The starting design is a 67-residue helical minibinder set against a four helix bundle protein from Bacteroidota.

Target: MSFQDFTKLDVWIFARKVTNSIYTLTKKFPSSEQFGLTNQMRRCAVSVPSNIAEGCGRHTTKGKLVFFYISRGSLFELETQLYISLDQNFIDEIVFSEALEEIQASKKLLNGFINYFKKLEDGK

Starting binder: MKELYKKLKNASPEEFDKLAKELAEKFGVKDDPEIPFFNLLIVAQGGEDEEDVEEFEKYLKRLLEEQ

Modelled complex:
Amino acid sequence: MSFQDFTKLDVWIFARKVTNSIYTLTKKFPSSEQFGLTNQMRRCAVSVPSNIAEGCGRHTTKGKLVFFYISRGSLFELETQLYISLDQNFIDEIVFSEALEEIQASKKLLNGFINYFKKLEDGK
Amino acid sequence: MKELYKKLKNASPEEFDKLAKELAEKFGVKDDPEIPFFNLLIVAQGGEDEEDVEEFEKYLKRLLEEQ
């Protein structure tokens, strides 16, 4: 199976949706956060689908996994930043819960994706 | 459904290739079946408990409707 057409993979599609949700909710952050939490969350969110795509372009299974792990790390970082956004009252509990649900769904898909490549590497 | 979930959850990459062909024939999926069933496999392998079987079933239903 070729993974070079990553745009049809649900793991990438869900990560892209998370990124879009982060851009939407951070538009409402105070302008004082433009180079603070707004910037940090947007960069972190973009990192998730970007590293999935980067890994898909790598030749070896080990090379792929490096980027998939970076992508998962970015999801954990983003989740933390979402909690901070709630603590600062930049978002309400409804917006928080909806975004968290999307992040958690993306994490489950990414875990399954990583597990597939781990099994592929272990079978060598 | 529980049997399919367990098969996909425990499938090696080699086993999946064979299973995807069988599933494509069984469900009449004709156009580019590798990616839809790979997405389904990933859902199964990302699951942790029995409640994820129900999410797997919903995902499979949606996948087949999109074909």

The binder's third helix supplies most of the interface, laying Ile35, Phe38, Leu41 and Ile42 on a largely hydrophobic surface. Nearby, binder Asn39 and Tyr59 make hydrogen bonds, and binder Asp52 pairs with target Lys108. Nothing was measured in a lab: the structures are predicted, and each effect is judged from the computed interface. Every variant is compared with the parent sequence, meaning the best design so far. Mutations are always in the binder.

## K26E

Binder Lys26, in helix 2, has no lasting contact with the target. What does reversing its charge with K26E do?

Predicted affinity is about the same, and the parent sequence stays. Glu26 makes no steady contact either, which probably explains the indifference.

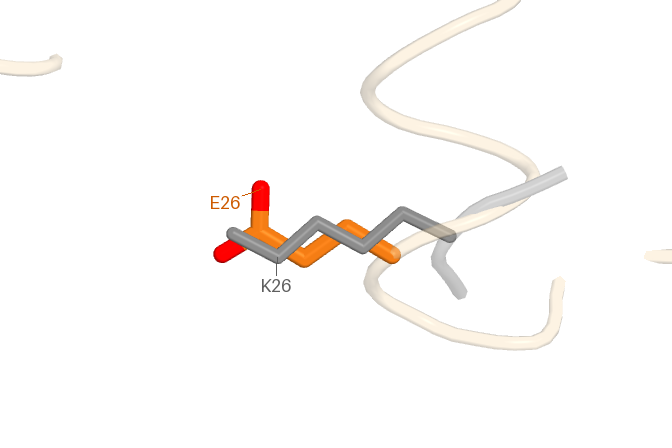
K26E, with the old side chain gray and the new one orange; target residues, blue in close-ups, are too distant to appear. Only one of the repeated predictions is pictured each time, with dashes for its possible hydrogen bonds; the description keeps to bonds found in a majority of the models.

## F38Y

Binder Phe38, in helix 3, nestles among target Met1, Phe3, Leu9, Phe113 and Tyr116. What happens when F38Y adds a hydroxyl?

Computed binding goes down. Tyr38 keeps only target Met1 and Phe3, and contacts shift elsewhere: binder Phe16 joins the interface, while binder Ile42 loses target Leu109. The polar hydroxyl probably suits this greasy pocket poorly.

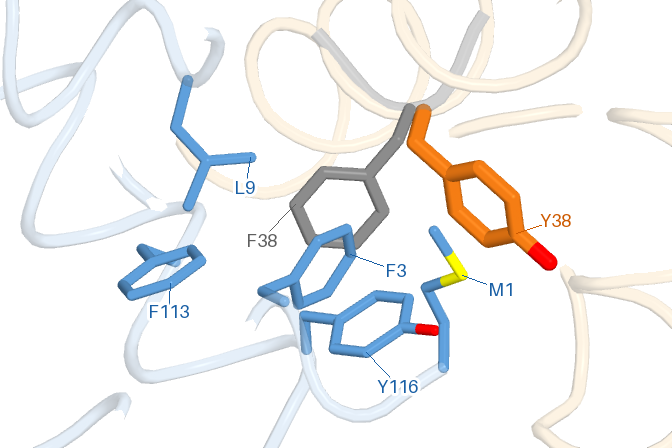
F38Y with target Met1, Phe3, Leu9, Phe113 and Tyr116.

## K9R, I42A and Q45E

Binder Lys9 (helix 1) and Gln45 (helix 3) form backbone hydrogen bonds to target Lys119 and Asn115, respectively, while binder Ile42 rests on target Leu109, Gly112 and Phe113. How do K9R, I42A and Q45E fare together?

Predicted affinity falls sharply, and the binder cannot be placed reliably. Losing isoleucine's hydrophobic bulk is a plausible cause, though no mutation is isolated.

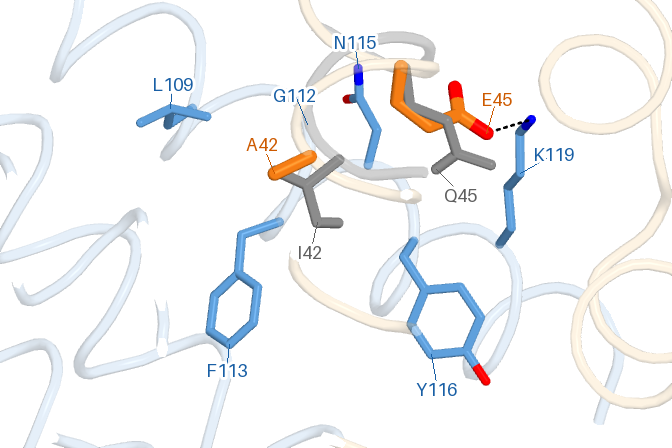
I42A and Q45E with target Leu109, Gly112, Phe113, Asn115, Tyr116 and Lys119.

## K9Q, F38L and G46L

Binder Lys9 bonds to target Lys119, binder Phe38 fills the pocket, and binder Gly46, in helix 3, grazes target Lys108 and Gly112. What follows from K9Q, F38L and G46L?

The variant greatly underperforms in silico, with no dependable docking. Leucine might underfill the pocket at position 38 or crowd the target at 46, but the effects cannot be separated.

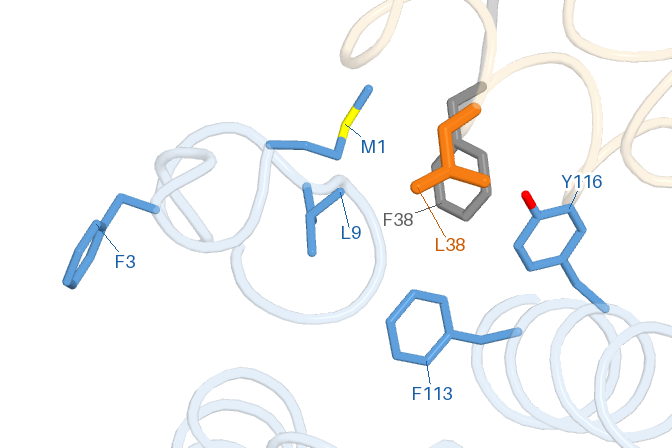
F38L with target Met1, Phe3, Leu9, Phe113 and Tyr116.

## D17E

Binder Asp17, in helix 2, has no regular partner on the target. Does lengthening it with D17E matter?

Computed binding holds roughly level, so the mutation is left behind. Glu17 brushes target Met1, and contacts gained elsewhere, including binder Gln45 against target Gly112, bring no evident benefit.

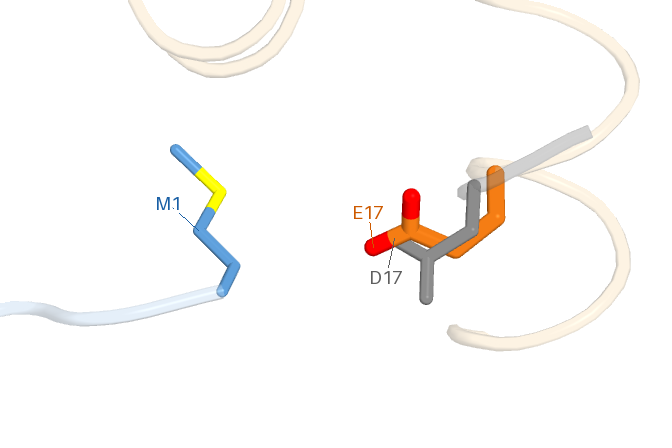
D17E with target Met1.

## D17E and R62K

Like Asp17, binder Arg62 in helix 4 lacks steady target contact. What comes of pairing D17E with R62K?

Predicted affinity is essentially unchanged, and neither mutation is kept. Glu17 again skims target Met1, while Lys62 finds no partner. Both swaps preserve charge, which may be why they are tolerated.

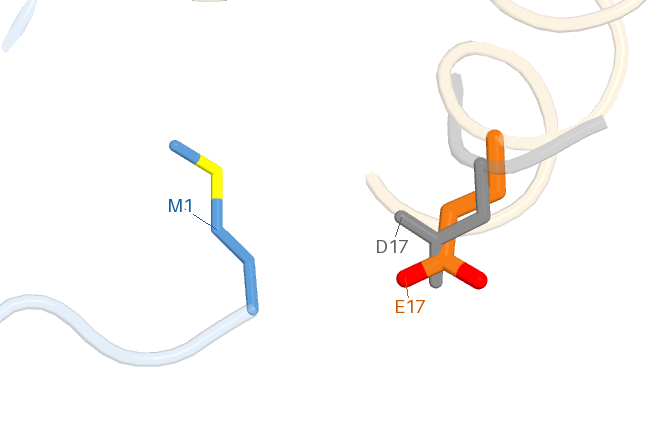
D17E beside target Met1.

## N10D and F38Y

Binder Asn10, in helix 1, just reaches target Lys119, and binder Phe38 occupies the hydrophobic pocket. What do N10D and F38Y do together?

Predicted affinity is lower. Asp10 still only grazes target Lys119, and Tyr38 meets target Met1, Phe3 and Tyr116 but misses Leu9 and Phe113. The resemblance to F38Y alone points to the tyrosine.

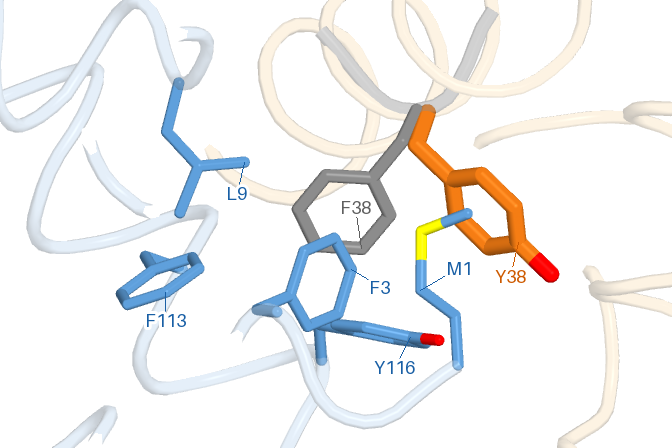
F38Y among target Met1, Phe3, Leu9, Phe113 and Tyr116.

## F38Y and I42A

Binder Phe38 and Ile42, a helical turn apart, both lean on target Phe113 and its neighbours. What is the effect of F38Y with I42A?

Computed binding goes down steeply, leaving the binder's position uncertain. Because F38Y alone costs less, trimming Ile42 probably removes important packing.

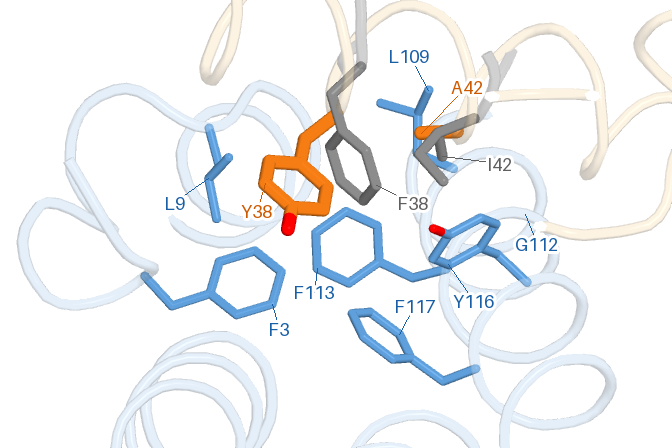
F38Y and I42A with target Phe3, Leu9, Leu109, Gly112, Phe113, Tyr116 and Phe117.

## N39W

Binder Asn39, in helix 3, hydrogen-bonds to the backbone of target Lys8 and Asp10. How does N39W fare?

Predicted affinity is far lower, and no trustworthy arrangement emerges. Tryptophan probably cannot reproduce the small amide's bonds and may be too bulky so near the target's backbone.

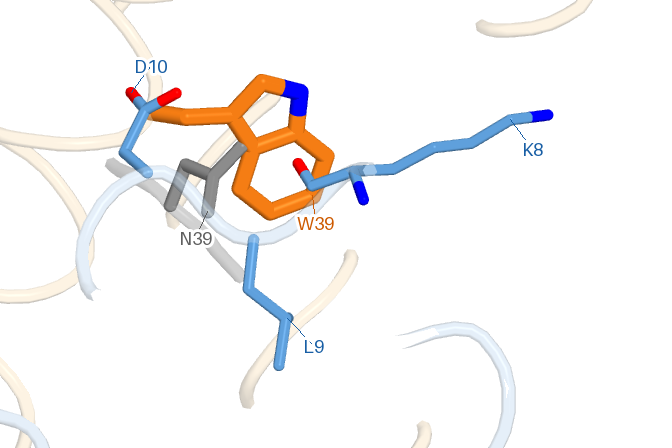
N39W laid onto the parent sequence's pose, with target Lys8, Leu9 and Asp10.

## P36V, G47A and E65S

Binder Pro36 (helix 3), Gly47 (a loop) and Glu65 (helix 4) make no sustained target contact. What happens with P36V, G47A and E65S?

Predicted affinity rises greatly, and this variant becomes the parent sequence. None of the new residues engages the target, although binder Arg62 gains a salt bridge to target Asp10. Replacing a helix-disrupting proline and a flexible glycine may steady the binding helix, but no single mutation can be credited.

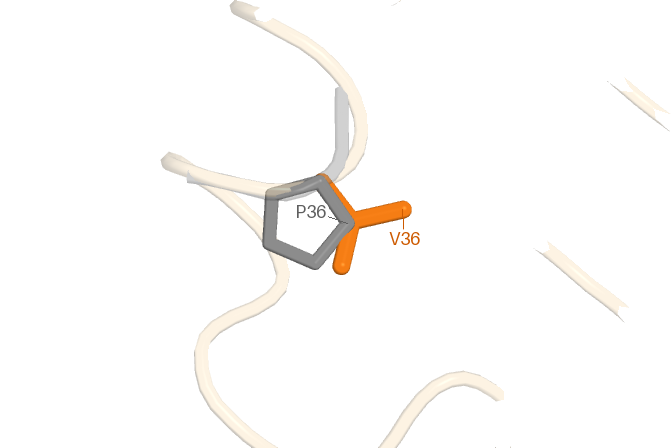
P36V, with no target residue near enough to draw.

## Q45W

Binder Gln45, in helix 3, makes a backbone hydrogen bond to target Asn115. What does Q45W do?

It underperforms in silico by a wide margin. Trp45 keeps that bond and lies against target Asn115, Tyr116 and Lys119, yet binder Lys9 and Arg62 lose their links to target Lys119 and Asp10, respectively. The large ring may gain local contact at the expense of the overall fit.

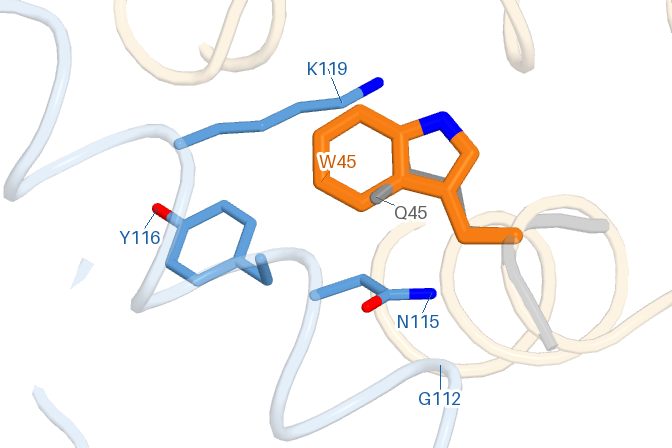
Q45W with target Gly112, Asn115, Tyr116 and Lys119.

## N10E, F38Y and S65K

Binder Asn10 skims target Lys119, binder Phe38 sits in the pocket, and binder Ser65 has no steady partner. How do N10E, F38Y and S65K fare?

Computed binding goes down a long way. Glu10 and Lys65 add no contacts, and Tyr38 again misses target Leu9 and Phe113. Tyrosine probably contributes, but the contacts do not explain why this loss is larger than with F38Y alone.

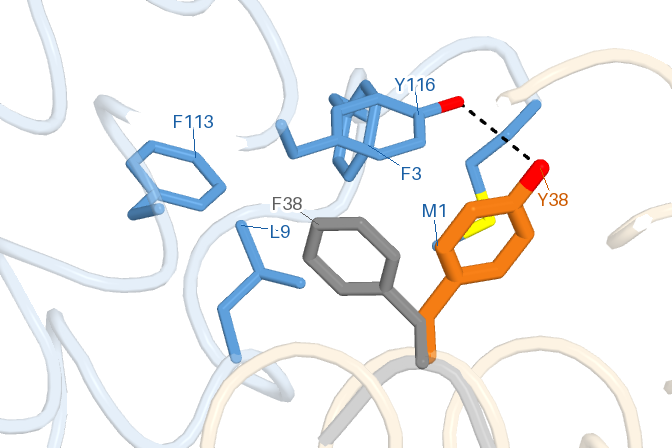
F38Y beside target Met1, Phe3, Leu9, Phe113 and Tyr116.

## V43M

Binder Val43, in helix 3, lightly contacts target Leu109. What comes of V43M?

Computed binding goes up, and the mutation joins the parent sequence. Met43 settles against target Leu109, probably because its longer, flexible hydrophobic chain spans the gap. Binder Ile42 and Glu48 gain packing with target Tyr116 and Lys108, respectively, although the backbone hydrogen bonds of binder Lys9 and Gln45 disappear.

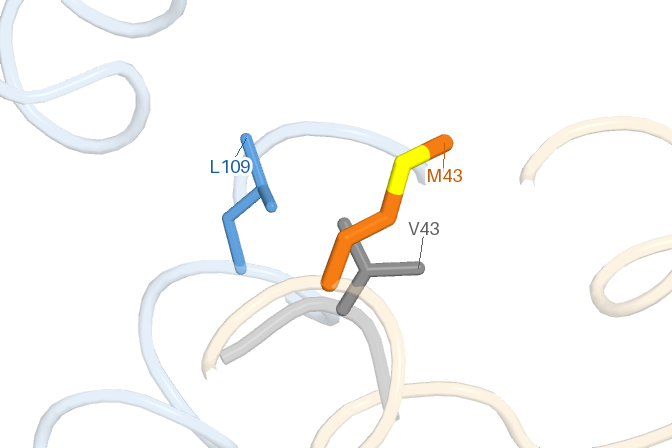
V43M with target Leu109.

## F38S

Binder Phe38 still contacts target Met1, Phe3, Leu9, Phe113 and Tyr116. What does F38S do?

Predicted affinity falls drastically, and the complex has no reliable geometry. Small, polar serine presumably leaves the hydrophobic pocket empty.

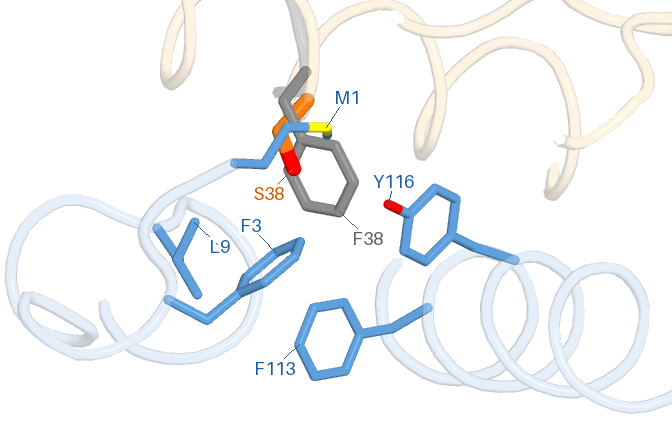
F38S with target Met1, Phe3, Leu9, Phe113 and Tyr116.

## D32W and N39R

Binder Asp32, in a loop, forms a salt bridge with target Lys8, and binder Asn39 bonds to the backbone of target Lys8 and Asp10. What follows from D32W and N39R?

The variant heavily underperforms in silico. Trp32 loses hold of the target, while Arg39 trades the backbone bonds for a salt bridge to target Asp10. Binder Ile35 and Ile42 also lose some packing. The new charge pair apparently cannot offset these losses, though either mutation could be responsible.

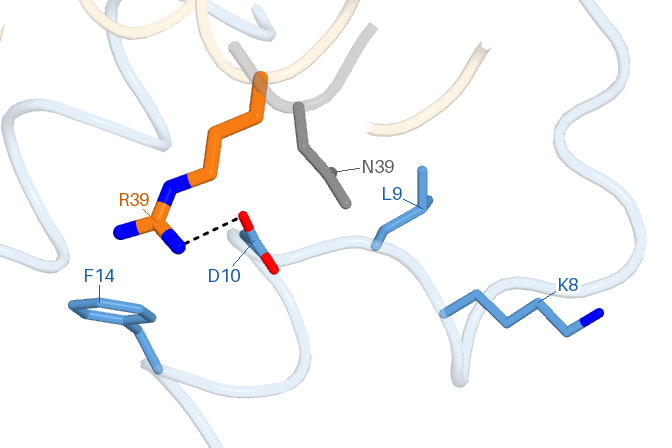
N39R with target Lys8, Leu9, Asp10 and Phe14.

## N39D and Y59H

Binder Asn39 holds the target backbone at Lys8 and Asp10, and binder Tyr59, in helix 4, also hydrogen-bonds to that aspartate. What happens with N39D and Y59H?

Predicted affinity is lower. Asp39 keeps only the backbone bond to target Asp10 and brings a like charge close to it, while His59 scarcely reaches it. Repulsion and lost hydrogen bonds may both contribute.

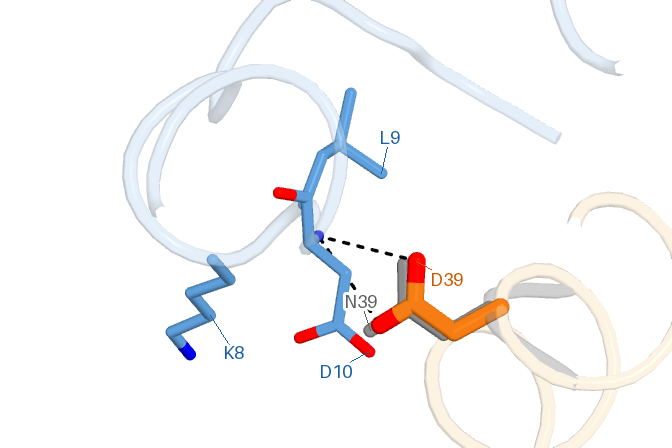
N39D with target Lys8, Leu9 and Asp10.

## L4I and L60F

Binder Leu4 (helix 1) and Leu60 (helix 4) have no lasting target contact. What do L4I and L60F do?

The variant outperforms the parent sequence in silico and takes its place. Neither new residue engages the target, so contacts do not explain the gain; altered packing within the binder is one possibility.

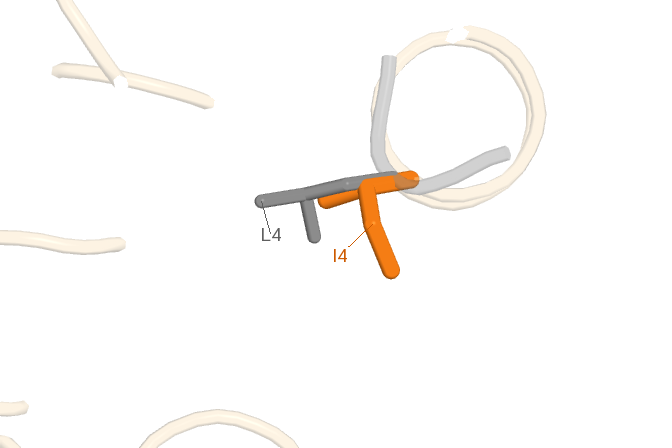
L4I, with no target residue near enough to draw.

## E57A

Binder Glu57, in helix 4, has no steady target partner. What is the effect of E57A?

Computed binding hardly moves, and the parent sequence stays. Ala57 also remains out of contact, suggesting that this charge matters little to the interface.

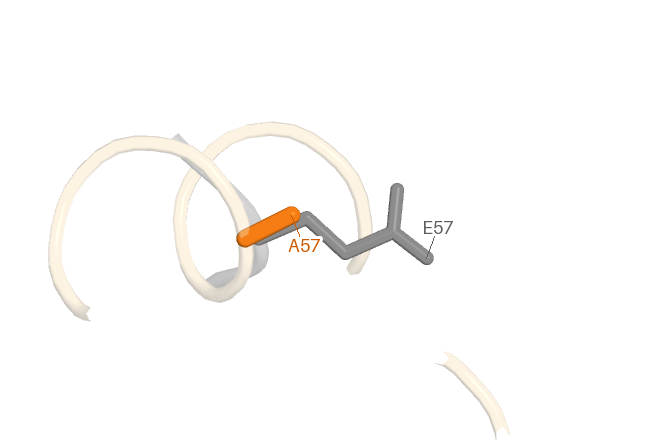
E57A, with no target residue close enough to show.

## What the predictions favor

The best design carries L4I, P36V, V43M, G47A, L60F and E65S. Its predicted affinity is far higher than the starting design's, and its interface is modelled with confidence.

Final binder: MKEIYKKLKNASPEEFDKLAKELAEKFGVKDDPEIVFFNLLIMAQGAEDEEDVEEFEKYFKRLLSEQ

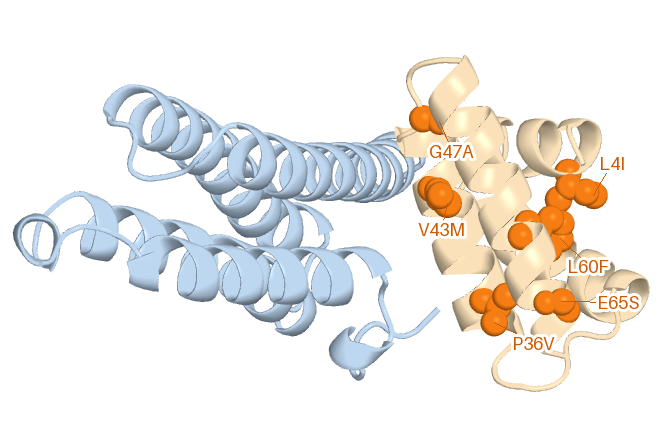
The final complex, with the target pale blue, the binder pale orange and side chains that differ from the start as orange spheres.

The predictions favor a hydrophobic face on binder helix 3: phenylalanine at 38 for the aromatic pocket, isoleucine at 42 over target Gly112 and Phe113, and methionine at 43 reaching target Leu109, supported by binder Pro13, Ile35 and Leu41. Beside that face, they favor a small neutral amide at 39 for the target's backbone. The best design also retains Tyr59 for target Asp10, and aspartates at 32 and 52 for target Lys8 and Lys108.

Changes away from the interface can raise predicted affinity too. The ones to avoid are a hydroxyl-bearing residue at 38, tryptophan at 39 or 45 and, judging from combined mutations, alanine at 42 or a charge at 39.